# Edits to a minibinder against a YlbF family regulator

The starting design was a 90-residue minibinder that rested its third and fourth helices, and the loop between them, against a helix–loop–helix segment of its target, a YlbF family regulator. All structures and effects on binding described here were predicted by computation, and none was measured in a laboratory.

Target sequence: MDLNFEDLIEGLSSILKNELEEGKEDVKTYARYIIEKRKQRLEQLAELYTRGFITKEELESELADEEKVIEAHLLSMQVMAKASIQQAANASIQFITDYLLKLL

Starting design: SEELLKQMLETLDEMEKLAIELAKRAGDKERAEKAKKDFEEIRKALREVFGDKEGVSEVVSEAGKAIAFTDDPKMKELYRKLLKIKREIN

In silico complex, binder last:
């Protein structure tokens, strides 16, 4: 299954604009970096779920594990968070999870 | 722990044997050889990274790629078993 990565980037951009003290253009760059780094794993998880290799609960658990990866990406980019980098990563994963569960 | 590593390696062995059997039933020698090579590399990687959550997650991801060619119910069961062991490490 092919995910619409531009939709993911735009949606994540919107999430990060609310969570980071960064300009609009920078936020989109961060969102693109995160999605491009994670796209293979996200496609794999979607495929595993739709083909019955993992349950919905297992999909959600694997996506929760991706939160720490996104947090690490945000930390490495030295972004300024409105509340915290942990909250930004959490909001990002909530968006990605909701997106995947609607699509699948 | 050493018991969790042993459980993962045993599960990977079962997955490899099934992958080779499924490939041979399909008459696909190339896939059978690829499965053998893939799982050899996956087990080697697991031994090197065991204890590192991110490394173990990558190994599980690679196993998922190696079995993507089949929807066999036993393979699904084995992959879920692999995921369960991974979670016990976390």
């Amino acid at each position: 299954m092919d995910l619409n990565f531009e939709d993911l980037i735009e949606g994540l951009s919107s999430i990060l604009k609310n969570e980071l003290e960064e300009g609009k253009e920078d936020v989109k760059t961060y969102a693109r970096y995160i999605i491009e780094k994670r796209k293979q794993r996200l496609e794999q998880l979607a495929e595993l779920y739709t083909r019955g290799f993992i349950t919905k609960e297992e999909l959600e658990s694997e996506l929760a594990d991706e939160e720490k990866v996104i947090e690490a990406h945000l930390l490495s980019m030295q972004v300024m968070a409105k509340a915290s980098i942990q909250q930004a990563a959490n909001a990002s994963i909530q968006f990605i999870t909701d997106y995947l569960l609607k699509l699948l | 722990s050493e018991e969790l590593l042993k459980q993962m390696l045993e599960t990977l062995d079962e997955m490899e044997k099934l992958a080779i059997e499924l490939a041979k039933r399909a008459g696909d020698k190339e896939r059978a050889e690829k499965a053998k090579k893939d799982f050899e590399e996956i087990r080697k990687a697991l031994r090197e990274v065991f204890g590192d959550k991110e490394g173990v997650s990558e190994v599980v991801s690679e196993a998922g790629k190696a079995i993507a060619f089949t929807d066999d119910p036993k393979m699904k069961e084995l992959y879920r078993k692999l995921l369960k062991i991974k979670r016990e490490i976390n």

At the centre of the site, the target's Leu48, Phe53 and Ile54 formed a hydrophobic patch, covered by binder Tyr79 with help from Ile67. Beside it, the binder's loop held target Arg51, while binder Lys76 and Arg80 hydrogen-bonded to the target backbone. Further along, binder Lys86 and Arg87 met an acidic stretch containing target Glu62 and Asp65. Each candidate was made from, and compared with, the best design so far, called the baseline.

## F69L+R87S

The first candidate altered binder Phe69, which only grazed target Arg51, and binder Arg87, which lay against target Ser61 and formed a salt bridge with Asp65. Predicted affinity fell sharply, and no reliable binding pose emerged. Losing a positive charge beside the acidic stretch was a plausible cause, although the two edits could not be separated.

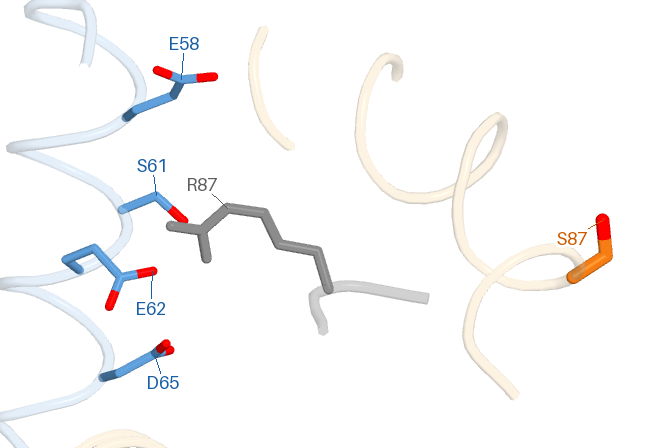
R87S overlaid on the baseline pose, with the old side chain in gray, the new one in orange and target Glu58, Ser61, Glu62 and Asp65 in blue. These views use one predicted model apiece and draw its polar contacts as dashes; only those that persist from model to model count as bonds in the text.

## A68D+R80L

Binder Ala68 made a backbone hydrogen bond to target Arg51, while binder Arg80 bonded to the backbone of target Gly52 and Phe53 and leaned on Phe53 and Glu58. The candidate was predicted to bind far worse and could not be placed with confidence. Leucine cannot donate arginine's side-chain hydrogen bonds, and aspartate may also have disturbed the loop.

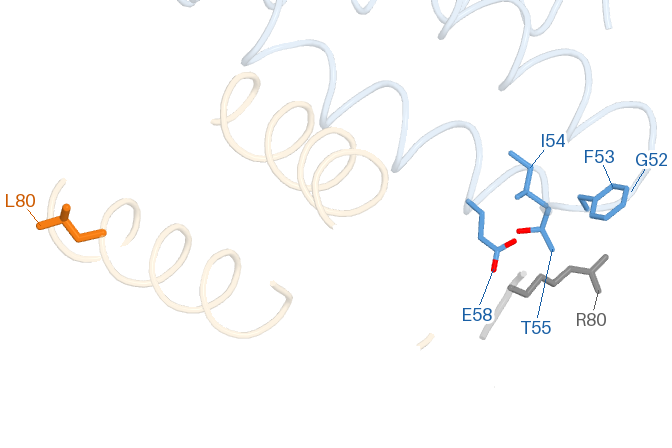
R80L overlaid on the baseline pose, near target Gly52, Phe53 and Glu58.

## K65N+D71S

These edits replaced binder Lys65, in marginal contact with target Gln44, and binder Asp71, the salt-bridge partner of target Arg51. Predicted affinity decreased, and the arrangement of the complex became uncertain. Removal of the charge pair may have been responsible, with serine too short to offer a substitute contact.

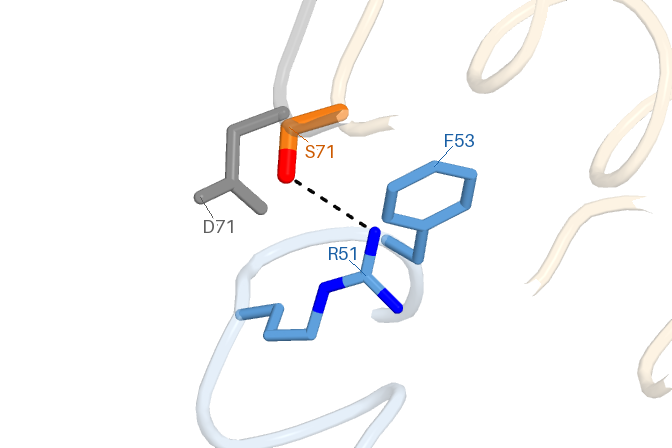
D71S beside target Arg51 and Phe53.

## S61Y+Y79F

Binder Ser61 hydrogen-bonded to target Gln44, and binder Tyr79 covered the hydrophobic patch. With both edited, predicted affinity rose greatly, and the candidate became the baseline.

Tyr61 kept the backbone bond to target Gln44, packed against Arg41, Gln44, Leu45 and Leu48, and hydrogen-bonded to Glu62. Phe79 touched the same three residues as its predecessor. Elsewhere, binder Glu58 gained a salt bridge to target Arg41, and binder Lys86 no longer sat near that like charge. The added burial around Tyr61 suggested an explanation, but neither edit was tested alone.

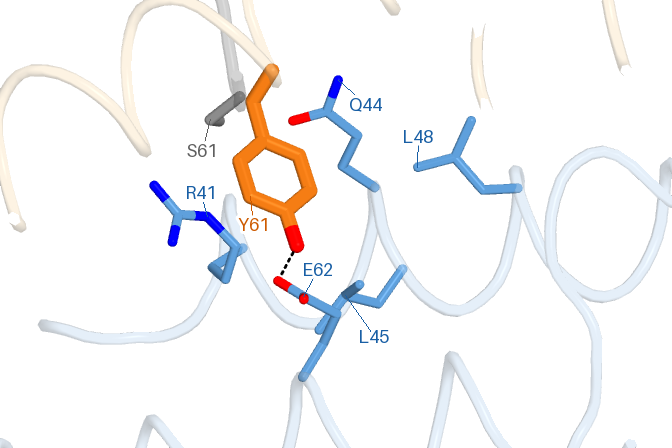
S61Y among target Arg41, Gln44, Leu45, Leu48 and Glu62.

## N90L

The binder's terminal residue, Asn90, scarcely reached target Asp65. Changing it to leucine brought a large predicted loss. Leu90 remained just as peripheral, while the bridge from binder Glu58 to target Arg41 disappeared. The local contacts did not explain so large an effect.

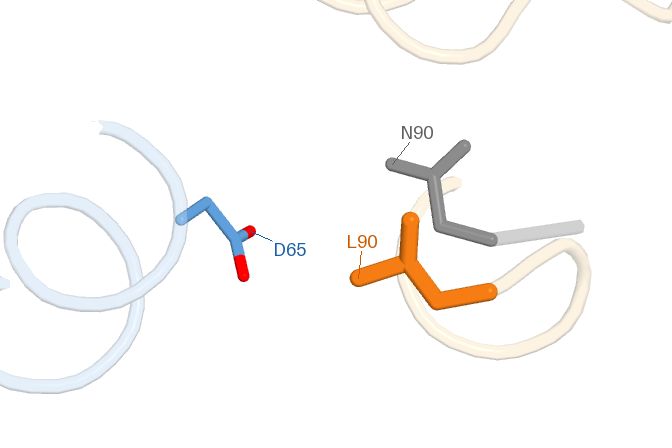
N90L near target Asp65.

## F69L+F79Q

This candidate changed binder Phe69, at the fringe of target Arg51, and binder Phe79, which sat on the hydrophobic patch. It was far inferior by the score and lacked a dependable pose. A polar amide was probably a poor replacement for an aromatic ring against three nonpolar side chains, though F69L may have contributed.

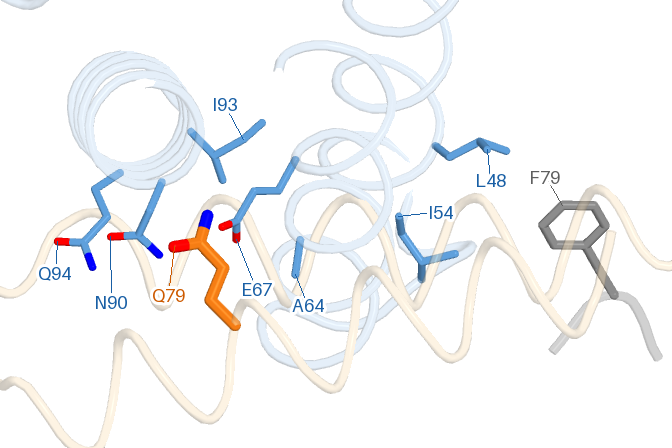
F79Q overlaid on the baseline pose, with target residues including Leu48 and Ile54.

## F79A+L83M

The binder's Phe79 on the patch was edited together with Leu83, which rested against target Glu58 and Glu62. Predicted affinity decreased steeply, leaving no well-defined complex. Alanine would be expected to leave much of the patch uncovered, and a flexible methionine one turn away apparently did not compensate.

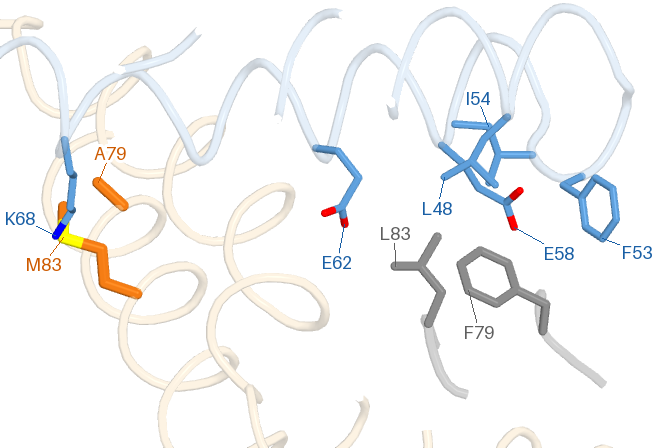
F79A+L83M overlaid on the baseline pose, near target Leu48, Phe53, Ile54, Glu58 and Glu62.

## Y61V+R80F

Binder Tyr61 spanned the target helix from Arg41 to Leu48, and binder Arg80 combined its bonds to the target loop with a salt bridge to target Glu58. The pair of edits was predicted to bind much worse, with no trustworthy placement. Valine lacks tyrosine's reach and phenylalanine lacks arginine's polar end, so either could have mattered.

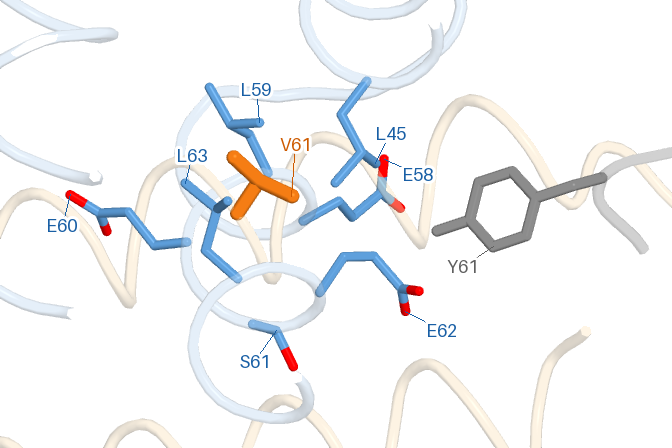
Y61V overlaid on the baseline pose, with target residues including Leu45, Glu58 and Glu62.

## E54D+F69H

Binder Glu54 had no persistent target contact, and binder Phe69 merely brushed target Arg51. Editing them produced a large predicted loss and an unresolved pose. The contacts offered no explanation, although Phe69 might have supported the shape of the binder's own loop.

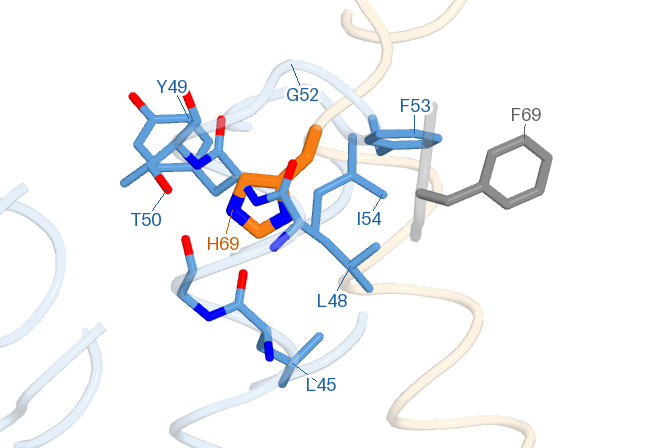
F69H overlaid on the baseline pose, with target residues including Leu48, Tyr49 and Phe53.

## Y61S+T70W

Here binder Tyr61, lying across target Gln44 and Leu48, reverted to serine, and tryptophan replaced binder Thr70, which made a backbone hydrogen bond to target Arg51. Predicted affinity fell heavily, and no new contacts could be assigned. The reversion presumably surrendered the aromatic packing, while the bulky indole may have crowded the loop.

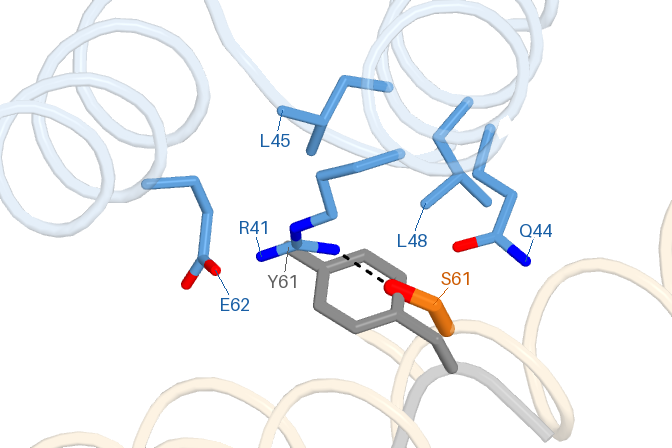
Y61S among target Arg41, Gln44, Leu45, Leu48 and Glu62.

## F79M+R87V

In the baseline, binder Phe79 covered the patch and binder Arg87 paired with target Glu62. The candidate replacing both was far inferior by the score, and its docking was uncertain. Methionine kept the hydrophobic character but not the flat ring, and valine removed a charge, either of which could have been costly.

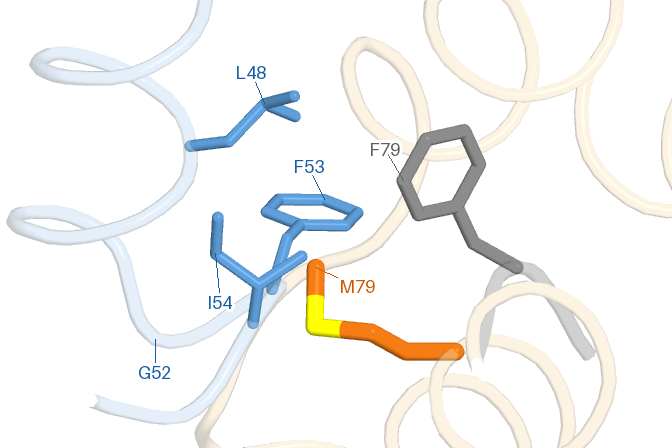
F79M overlaid on the baseline pose, near target Leu48, Gly52, Phe53 and Ile54.

## K86Y

Binder Lys86 formed salt bridges with target Glu62 and Asp65. With tyrosine in its place, the design was predicted to bind far worse and had no convincing pose. As a single edit, this gave more direct support to the inference that the acidic stretch favored a positive partner.

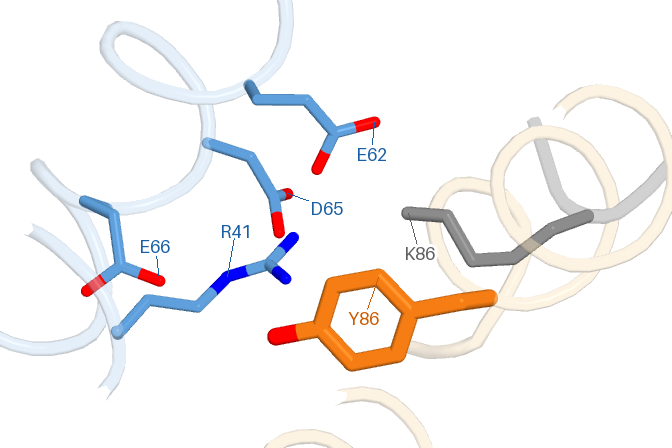
K86Y beside target Arg41, Glu62, Asp65 and Glu66.

## Y61F+K76A

Besides its packing, binder Tyr61 hydrogen-bonded to target Glu62, while binder Lys76 bonded to the backbone of target Arg51 and lay over Gly52 and Phe53. Predicted affinity decreased greatly when both changed, and the pose was no longer secure. Each edit deleted a hydrogen-bonding group, and alanine also lacked lysine's length for packing, so both were plausible causes.

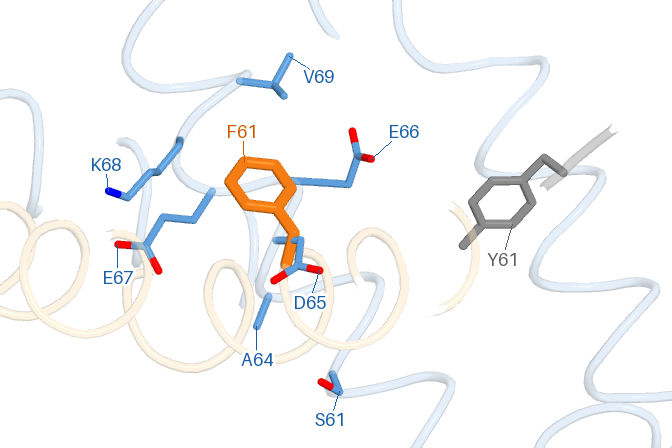
Y61F overlaid on the baseline pose, with target residues including Ser61, Ala64 and Asp65.

## R80S+R87M

Binder Arg80 engaged the target's loop and Glu58, and binder Arg87 bridged to target Glu62. Replacing the two gave a large predicted loss, without a reliable model of the complex. Stripping two positive charges from the fourth helix probably spoiled its match to the acidic surface opposite.

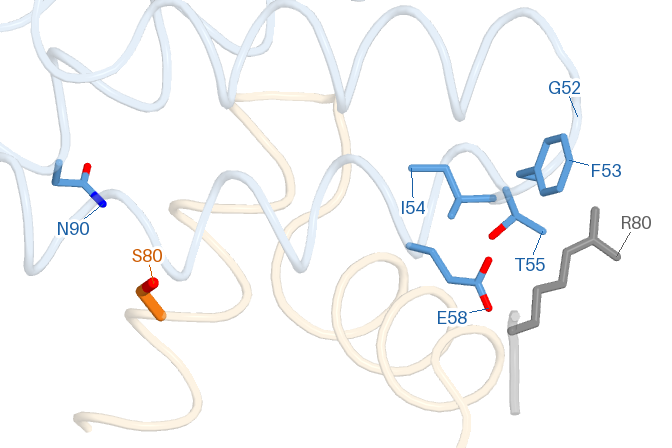
R80S overlaid on the baseline pose, near target Gly52, Phe53 and Glu58.

## I67V

This edit shortened binder Ile67, which touched target Phe53, by one carbon. Predicted affinity increased, and I67V joined S61Y+Y79F in the baseline. Val67 still touched Phe53, while binder Glu54 gained a salt bridge to target Arg41 and binder Lys86 lost its bridge to target Asp65. The smaller side chain may have let the helices settle differently, but the contacts gave no clear reason.

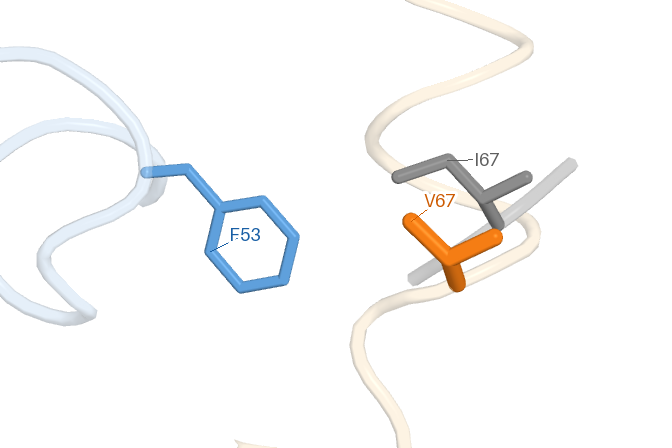
I67V against target Phe53.

## A68V

Binder Ala68, linked to target Arg51 by a backbone hydrogen bond, was enlarged to valine. The candidate was predicted to bind much worse, and its position on the target was indeterminate. Since valine can make the same backbone bond, crowding or altered loop geometry seemed likely, a reading also compatible with the earlier candidate containing A68D.

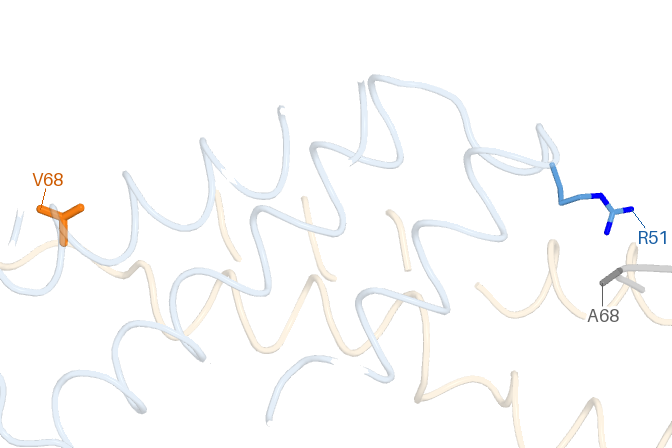
A68V overlaid on the baseline pose, beside target Arg51.

## G64Y+D71Q

Binder Gly64 made only glancing contact with target Leu48, and binder Asp71 formed a salt bridge with target Arg51. Editing both yielded a large predicted gain, and the candidate became the baseline.

Tyr64 packed against target Glu47, Leu48 and Phe53 and hydrogen-bonded to Glu47 and Arg51, while Gln71 bonded to the Arg51 backbone. The binder's Glu54, Glu58 and Tyr61 let go of target Arg41, and binder Lys86 again approached that like charge. New hydrogen bonds joined binder Glu58 to target Gln44 and binder Arg87 to the backbone of target Ser61. The ring probably filled vacant space beside the patch, and glutamine may have reached where the earlier serine could not, but their shares remained unknown.

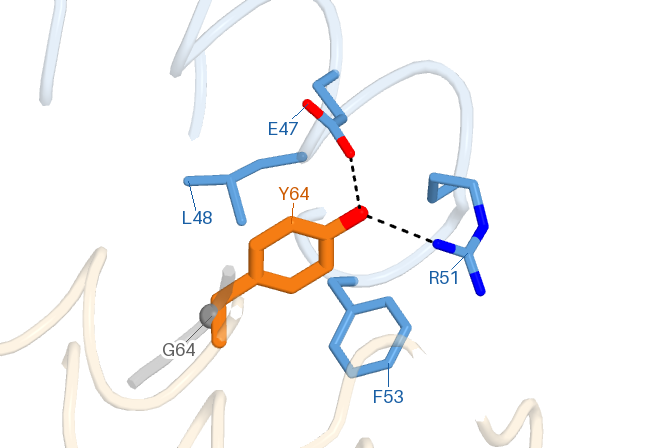
G64Y among target Glu47, Leu48, Arg51 and Phe53.

## Y61S+L83R

Binder Tyr61 now lay on target Gln44 and Leu48 and hydrogen-bonded to Glu47, while binder Leu83 touched target Glu58. With these two replaced, predicted affinity fell sharply and no credible pose remained. Lost aromatic packing may again have contributed, and arginine may have fitted poorly despite the nearby acidic residues.

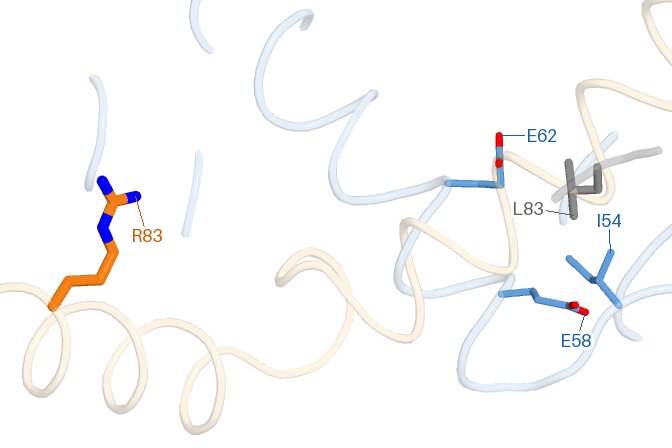
L83R overlaid on the baseline pose, near target Ile54, Glu58 and Glu62.

## R80Y

Binder Arg80 rested on target Phe53 and Glu58 and formed a salt bridge with the latter. The tyrosine candidate was inferior by the score. Tyr80 retained only the packing against Glu58, although binder Tyr64 gained packing against target Arg51. Arginine's combination of length and charge seemed the likely advantage, consistent with the paired edits that had put leucine, phenylalanine or serine here.

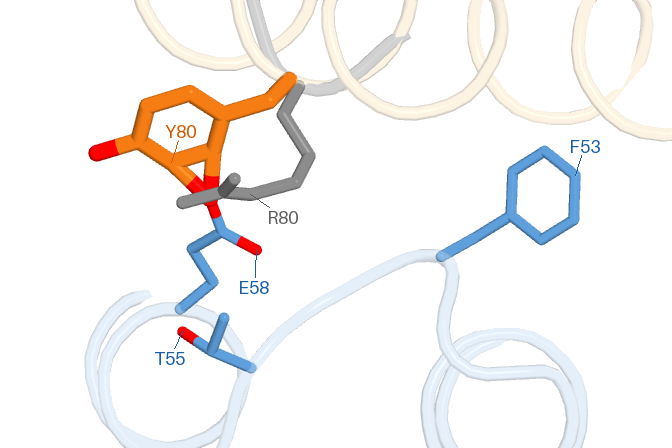
R80Y beside target Phe53, Thr55 and Glu58.

## S61Y+G64Y+I67V+D71Q+Y79F

The best design overall was the one obtained with G64Y+D71Q, which carried five edits in total. It was predicted to bind far better than the starting design, and its interface was modelled with confidence.

Final design: SEELLKQMLETLDEMEKLAIELAKRAGDKERAEKAKKDFEEIRKALREVFGDKEGVSEVVYEAYKAVAFTQDPKMKELFRKLLKIKREIN

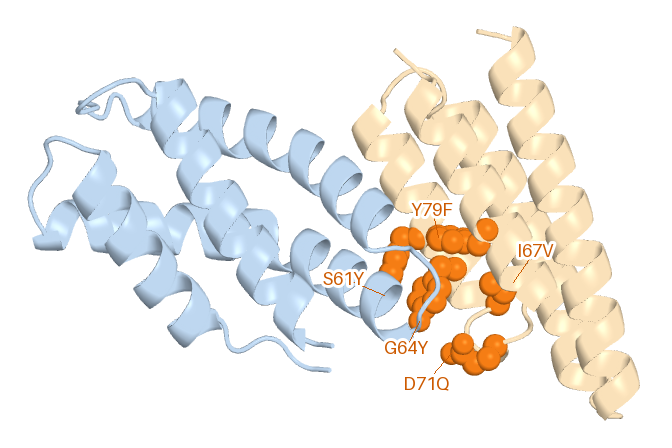
The final complex, with the target in pale blue, the binder in pale orange and the side chains of S61Y+G64Y+I67V+D71Q+Y79F as orange spheres.

Against this target, the predictions favored aromatic cover for Leu48 and Phe53, supplied by binder Tyr61, Tyr64 and Phe79. Tyrosine suited the rim, where it could both pack and hydrogen-bond to target Glu47 or Arg51, and phenylalanine suited the nonpolar centre, although all three arrived in paired edits. Nearby, valine was preferred to isoleucine at binder position 67. Target Arg51 was best accommodated by a small residue at binder position 68 and by the long hydrogen-bond donors Gln71 and Lys76.

Opposite the target's Glu58, Glu62 and Asp65, the predictions favored long, positive side chains at binder positions 80, 86 and 87, with leucine retained at 83. At the edges, binder Lys53 paired with target Asp65 and binder Glu54 with target Arg38. Single edits argued against tyrosine at binder positions 80 and 86, valine at 68 and leucine at 90. Paired edits argued, less directly, against removing the rings at 61 and 79, neutralizing Arg87, shortening Lys76 or replacing Phe69, even though that residue hardly met the target.